The target is a DUF1311 domain-containing protein from Hyphomicrobiales: MRRLLPALALLPLPAFAQVAQEIDVDEIEYCLAEVGYTGPADPRRCIGFVADSCQDSGGAGSAADCMTREAAAWNEVAKRRVELLKQRSKQAVAEAVVASQDSWTRYRDAQCGATGEFFFQYSGSAAAEWQAKCLRDAAAERALLLDDWLTRSEDFVQ

The starting design is a 91-residue minibinder: NERQERLVELLKELIRLLRRLRKEDFKRRRAGGKGGKGKDKIISPKEMRRFRKKLRRFAQRLENGEDEEELESEMEEALEVLEERRRRRRR

Predicted complex (target, then binder):
């Protein structure tokens, strides 16, 4: 199956995917910075920000697609927070944070997989949306928990 | 091919520049006790939101293979606007 694909094959998919993800991550980071600057505002206000922007931009994707994109962006935010915690922590703590992240990832996949299966039995057309929402909300809550740990770690620095 | 590679690089440069402006604006607001009138902002929150939406639209148009020549021109104009804002920030 050696076919010369049209112009679509000329776009380097990994480079484009990286750029699109950076835009999404930057939207989240900007929102979190604005919330932190204003004091007692709830950072959970930032959940949905990427998905709403994705749908507003006239993308071809469904609500589920846009929430899945936001989930990926929150997962990257969480990954960055894990890396910072590793850099600022003694080895035993860094290992515990990594182990916790690994366990959380398995839990997320199992729980959101179950969410998708549960809703598929009642509404196949909506199941993808419920699962995408689960993935997004779980990733956001995890990222925010790790961000809170970093904030508290600064309180202990002399 | 070459134009598409150019468009990807332009988009990357726009993202890097906007990220830099965001970080500098945030640093100033934390260091300067932001609560004033905002006369010293590099880019307003409204302008920042407008540029972020524009970047998302550029990415979508690039993915869709829309008019690449027009897209390139629009990206270059956006880059010039952001660079102008950076220059005004330097003192």
């Amino acid at each position: 199956m050696r076919r010369l694909l049209p112009a679509l094959a000329l776009l380097p998919l990994p480079a484009f995917a990286q750029v699109a993800q950076e835009i999404d991550v930057d939207e989240i980071e900007y929102c979190l910075a604005e919330v932190g600057y204003t004091g007692p505002a709830d950072p959970r206000r930032c959940i949905g920000f990427v998905a709403d922007s994705c749908q507003d931009s006239g993308g071809a994707g469904s609500a589920a697609d846009c929430m899945t994109r936001e989930a990926a962006a929150w997962n990257e935010v969480a990954k960055r927070r894990v890396e910072l915690l590793k850099q600022r922590s003694k080895q035993a703590v860094a290992e515990a944070v990594v182990a916790s992240q690994d366990s959380w990832t398995r839990y997320r996949d199992a729980q959101c997989g179950a969410t998708g299966e549960f809703f598929f039995q009642y509404s196949g057309s909506a199941a993808a949306e419920w699962q995408a929402k689960c993935l997004r909300d779980a990733a956001a809550e995890r990222a925010l928990l790790l961000d809170d740990w970093l904030t508290r770690s600064e309180d202990f620095v002399q | 091919n070459e134009r598409q590679e150019r468009l990807v690089e332009l988009l990357k440069e726009l993202i890097r520049l906007l990220r830099r402006l965001r970080k500098e604006d945030f640093k100033r607001r934390r260091a300067g006790g932001k609560g004033g009138k905002g006369k010293d902002k590099i880019i307003s929150p409204k302008e920042m939101r407008r540029f972020r939406k524009k970047l998302r639209r550029f990415a979508q148009r690039l993915e869709n293979g829309e008019d690449e020549e027009e897209l390139e021109s629009e990206m270059e104009e956006a880059l010039e606007v952001l660079e102008e804002r950076r220059r005004r920030r330097r003192r």

The site is mostly helical. It runs from the target's hydrophobic F16, V19 and I23, through the acidic E22, D24, D26 and E27, to Y30, A33, E34 and Y37, with S53 and S57 alongside. The binder meets it with two helices. Every structure here, and every gain, loss or tie, is computed rather than measured. Each variant is made from the working design, the best so far, and compared with it.

The first mutation, L11Y, replaces a leucine in the binder's first helix that packs against target V19. It renders the binder less sticky in the prediction. No reliable pose emerges, perhaps because tyrosine is too bulky for this spot.

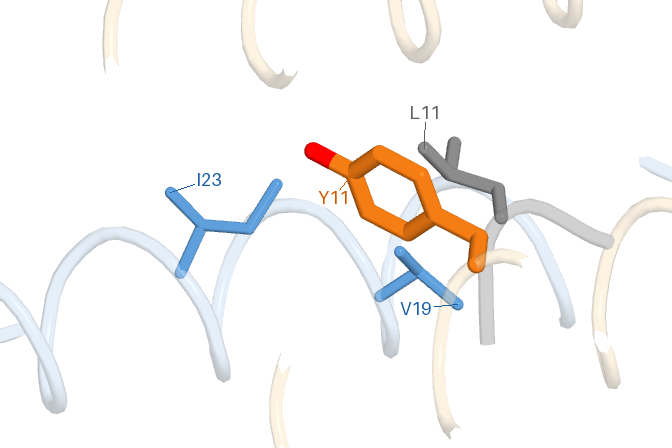
L11Y near target V19 and I23, with the old side chain gray, the new one orange and target residues blue. Here and below, any dashes link polar atoms that lie close in one sampled model; the text goes by what most predictions agree on, which may be fewer bonds.

F26E, farther along that helix, replaces a ring resting on target A33. Checked in silico, it looks like an upgrade, and it joins the working design. The glutamate only grazes A33, and binder K34 loses contact with target Y37. These contacts do not explain the gain.

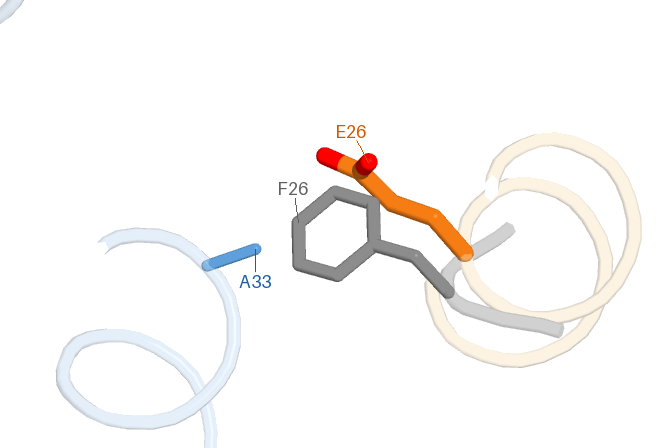
F26E beside target A33.

M48Y changes a second-helix methionine that lies against target Y30. The modeled complex suggests looser binding, so methionine stays. The variant has no dependable pose; a rigid ring may not fit where a flexible chain does.

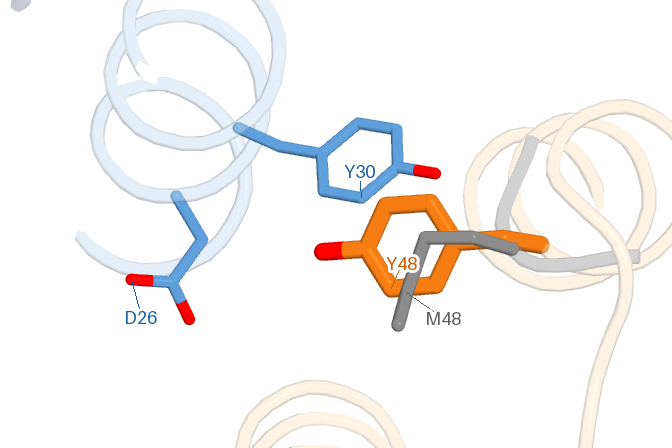
M48Y with target D26 and Y30.

Q60D alters a binder residue that just brushes target S57, G59 and R69. Predicted affinity is about maintained, and Q60 is kept. Aspartate brushes the same residues, while binder E26 settles on target A33 and binder R52 pairs with target E27. Position 60 seems too peripheral for this swap to matter.

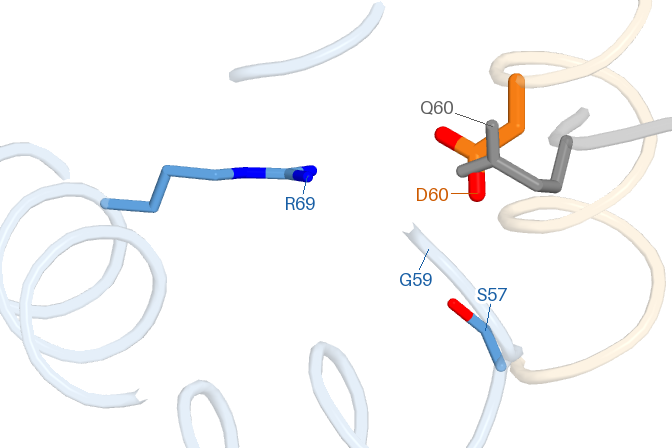
Q60D near target S57, G59 and R69.

L14N replaces a binder leucine with no lasting target contact. The variant is a weaker binder by computation and is dropped. Asparagine makes no lasting contact either, so the cost probably lies within the binder: it is polar and supports a helix poorly.

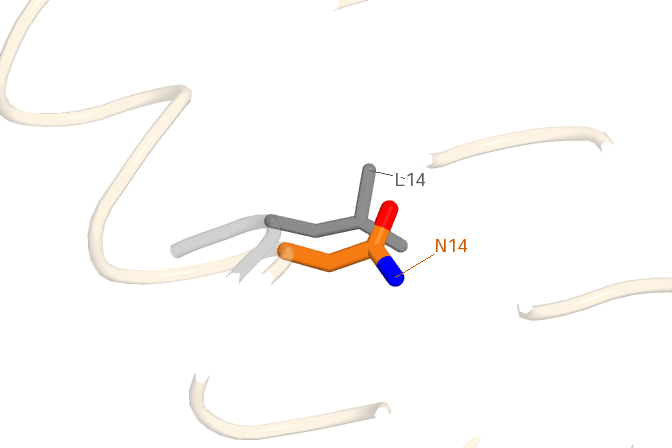
L14N, with no target residue close enough to draw.

R19M/R49I/K53Y/R57Y changes several basic binder residues together. R19 forms salt bridges with target E22 and D26, R49 has no consistent partner, and K53 and R57 skim target D56 and S57, respectively. Should this set be adopted, the target is expected to be held more weakly, so it is set aside. No convincing pose is found. Losing positive charge opposite an acidic surface is a plausible cause, but no single mutation can be blamed.

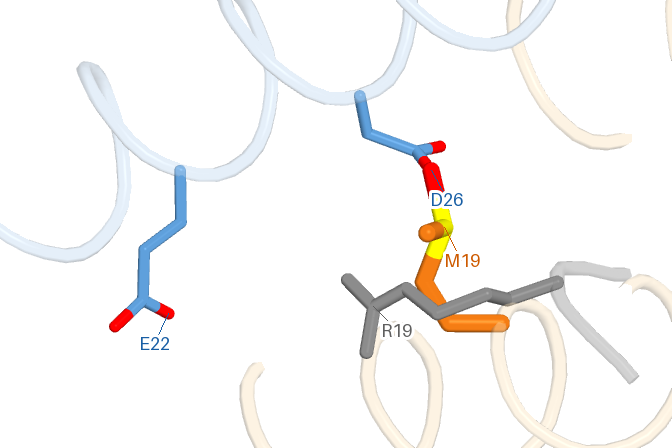
R19M, one mutation of the set, with target E22 and D26.

K12E reverses the charge of a binder residue lying on target V19. It makes the modeled binder stickier and is carried forward. Glutamate still packs on V19, while binder R19 now lies against target D26 and near the like-charged target R80. The contacts offer no clear reason for the improvement.

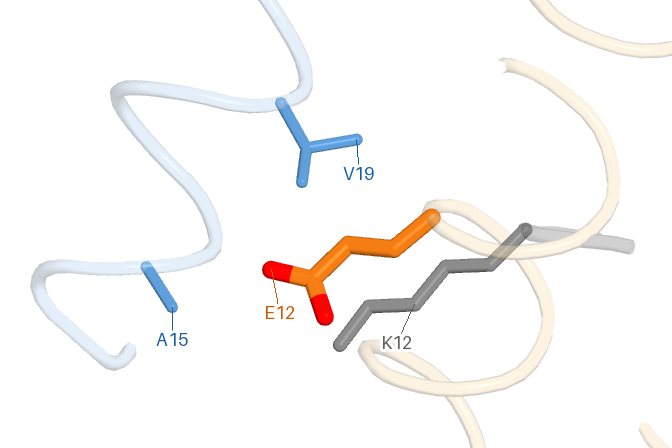
K12E with target A15 and V19.

R29W replaces a binder arginine that rests against target Y37. In silico this is a large downgrade, and arginine stays. Tryptophan still meets Y37, but the pose shifts: binder R30 also engages Y37, binder Q4 reaches target L8, and binder R19 stops packing on target D26. The bulky ring may force a poorer placement, and it cannot pair with nearby target E34 as arginine can.

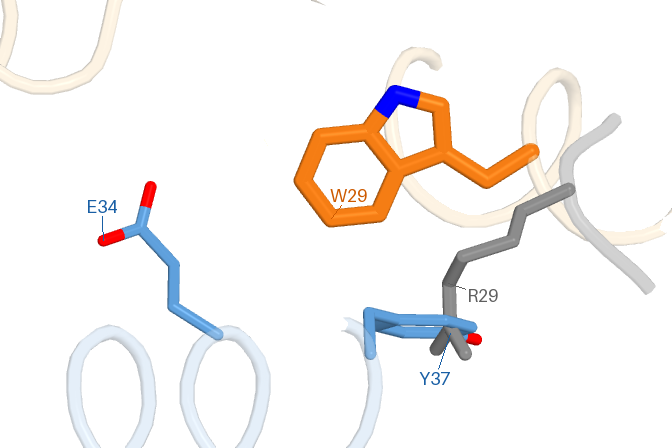
R29W with target E34 and Y37.

R22W makes the same swap at a binder position that contacts target Y30. The model suggests tighter binding, and W22 enters the working design. Tryptophan covers both target E29 and Y30, although binder R19 gives up its packing on target D26. A broad, flat ring probably buries more of this surface than arginine does.

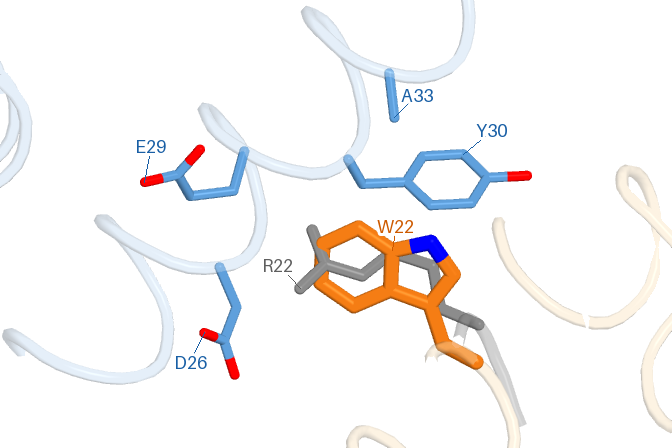
R22W among target D26, E29, Y30 and A33.

E63M replaces a binder glutamate that packs on target F16 and forms a salt bridge with target R2. Computed affinity decreases, so E63 remains. Methionine keeps the F16 contact but cannot pair with R2. Elsewhere, binder R56 loses its bridge to target D24, while binder R52 gains one to target E27. The acid's charge seems to be worth more here than a greasier side chain.

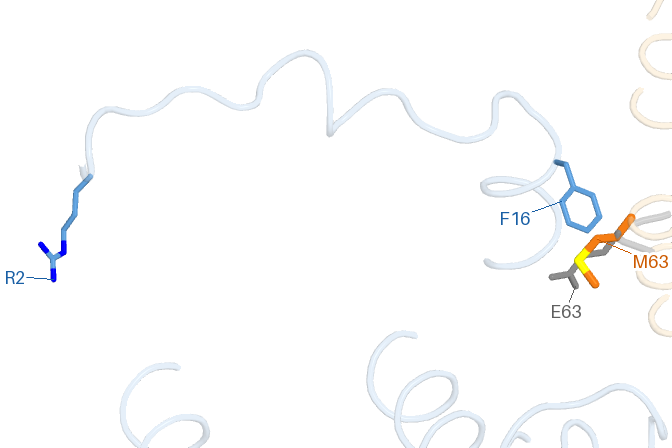
E63M with target R2 and F16.

L55T shortens a binder residue that only glances off target I23. The variant is predicted to be about as effective a binder, and leucine is retained. Threonine touches I23 just as lightly, but the pose moves. Binder V8 and I15 gain packing on target F16 and V19, while binder W22 leaves target E29 and binder R56 parts from target D24. These changes may roughly cancel.

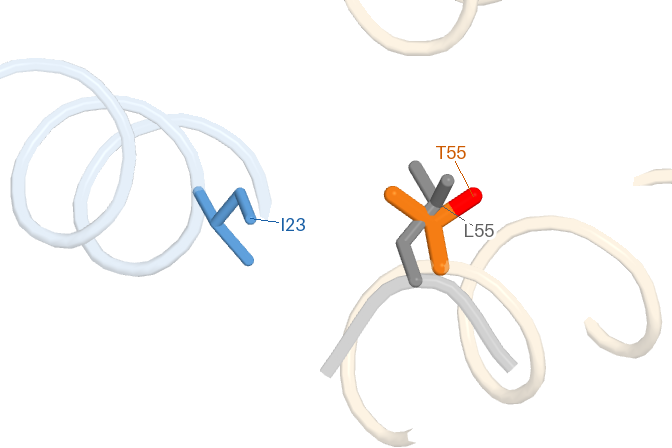
L55T beside target I23.

R52F replaces a binder arginine lying across target D26 and Y30. With this mutation, the target is expected to be held more tightly, and the working design takes it up. Phenylalanine spans target D26, E27 and Y30, and salt bridges appear from binder K41 and K53 to target E34 and D56, respectively. Despite the surrounding acids, this position seems to reward flat packing beside Y30 more than charge.

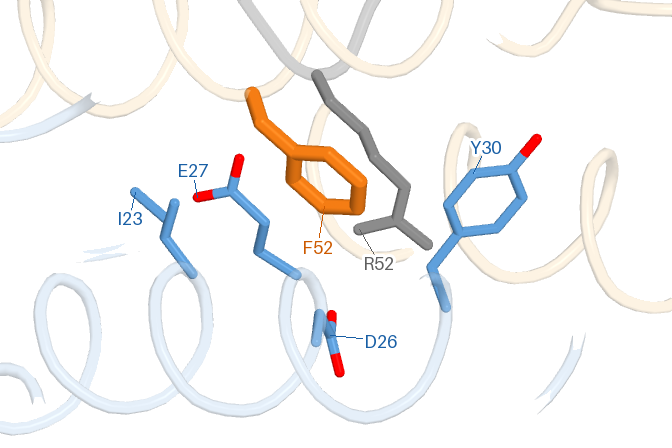
R52F with target I23, D26, E27 and Y30.

I15L moves the branch point of a binder side chain that sits on target I23. It leaves the binder about as sticky in the model and is not taken up. Leucine reaches target E22 as well as I23, and binder V8 meets target A15. Either aliphatic shape appears to fit.

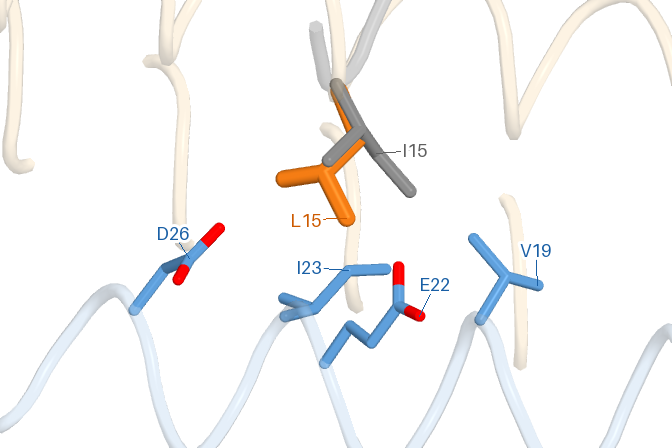
I15L with target V19, E22, I23 and D26.

I15L/L21I/G32M/K41L combines that swap with other binder mutations. Beforehand, I15 contacts target I23, K41 pairs from a loop with target E34, and neither L21 nor G32 has a stable target contact. The combination looks like an upgrade in silico and becomes the working design. L15 now packs on target V19, E22 and I23, while I21, M32 and L41 make no persistent contact. Binder V8, L11 and E26 gain packing on target A15, I23 and Y37, respectively. Better seating of the first helix may outweigh the lost salt bridge, but I15L alone is neutral and the others are not tested separately.

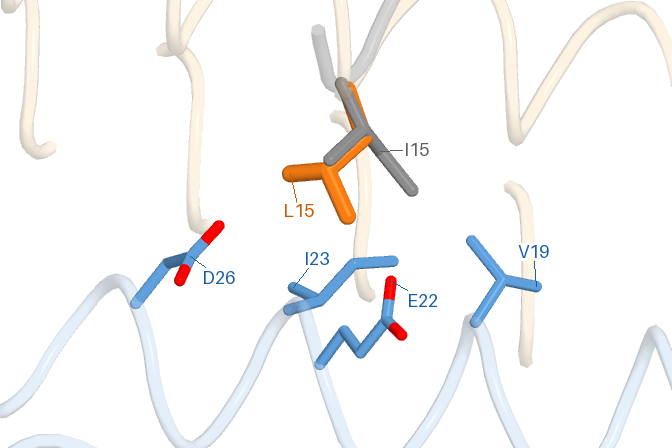
I15L, as part of the combined variant, with target V19, E22, I23 and D26.

M48L returns to the binder methionine on target Y30. The modeled complex points to looser binding, and methionine is kept. Leucine still touches Y30, but binder W22 trades target D26 and E29 for A33, and binder L15 loses target V19. Since tyrosine also fares worse here, methionine's slender, unbranched chain is probably the better fit.

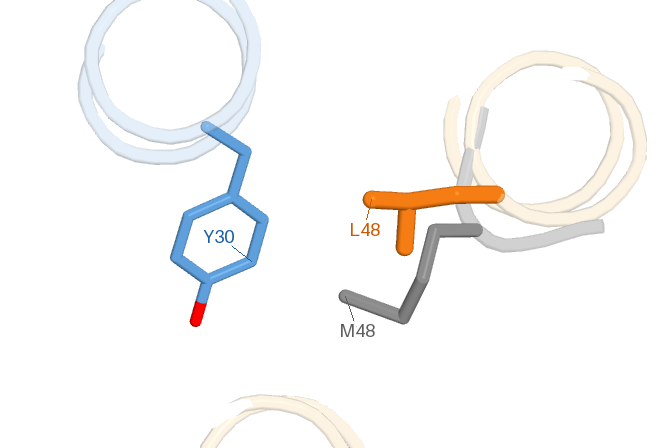
M48L beside target Y30.

E12L replaces the binder glutamate on target V19. Predicted affinity holds about level, and E12 stays. Leucine also packs on V19, though binder L15 slips off it and binder R56 leaves target V50. The earlier gain at position 12 may therefore owe more to removing lysine than to adding an acid.

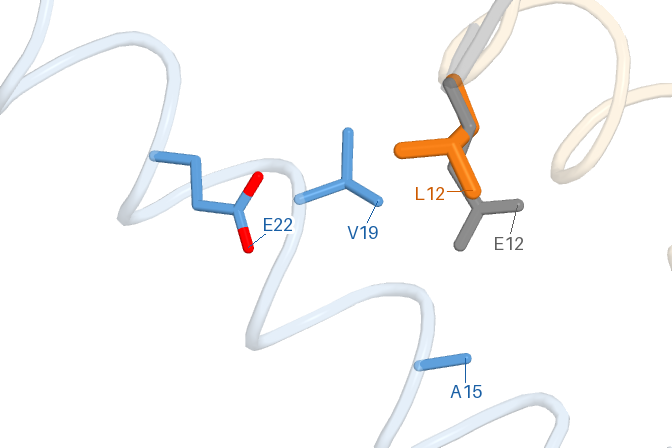
E12L with target A15, V19 and E22.

The best design overall carries K12E/I15L/L21I/R22W/F26E/G32M/K41L/R52F. It is predicted to bind far better than the starting design, with a confidently modeled interface.

Its sequence is: NERQERLVELLEELLRLLRRIWKEDEKRRRAMGKGGKGKDLIISPKEMRRFFKKLRRFAQRLENGEDEEELESEMEEALEVLEERRRRRRR

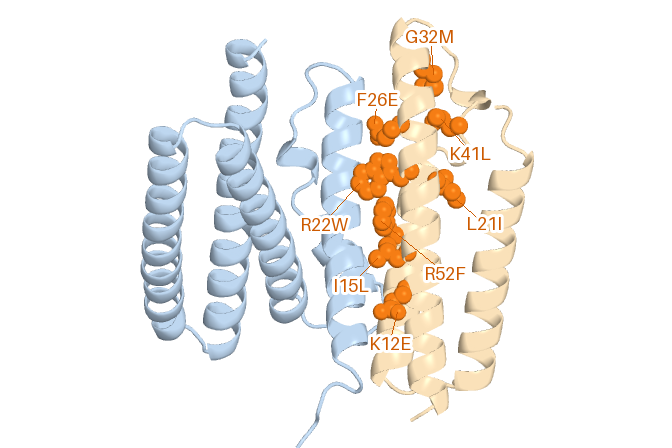
The final complex, with the target pale blue, the binder pale orange and the side chains that differ from the start as orange spheres.

Against this target, the predictions favor aliphatic side chains at binder positions 11 and 15 over target V19 and I23, with glutamate or leucine rather than lysine at 12. Around target Y30, they favor the binder's aromatic W22 and F52 together with a flexible M48. Near target Y37, they prefer glutamate to phenylalanine at binder position 26, and arginine at 29, which also pairs with target E34.

In the final model, binder R19 pairs with target E22 and D26, R49 with E27, K53 with D56, and R56 with D24 and E27, though none of these basic residues is tested alone. Binder V8, A59, L62 and E63 gather around target F16, where glutamate is preferred to methionine at 63.

The predictions disfavor tyrosine at binder position 11, tyrosine or leucine at 48, asparagine at 14, and stripping the basic residues at 19, 49, 53 and 57 together. Above all, they argue against tryptophan at 29.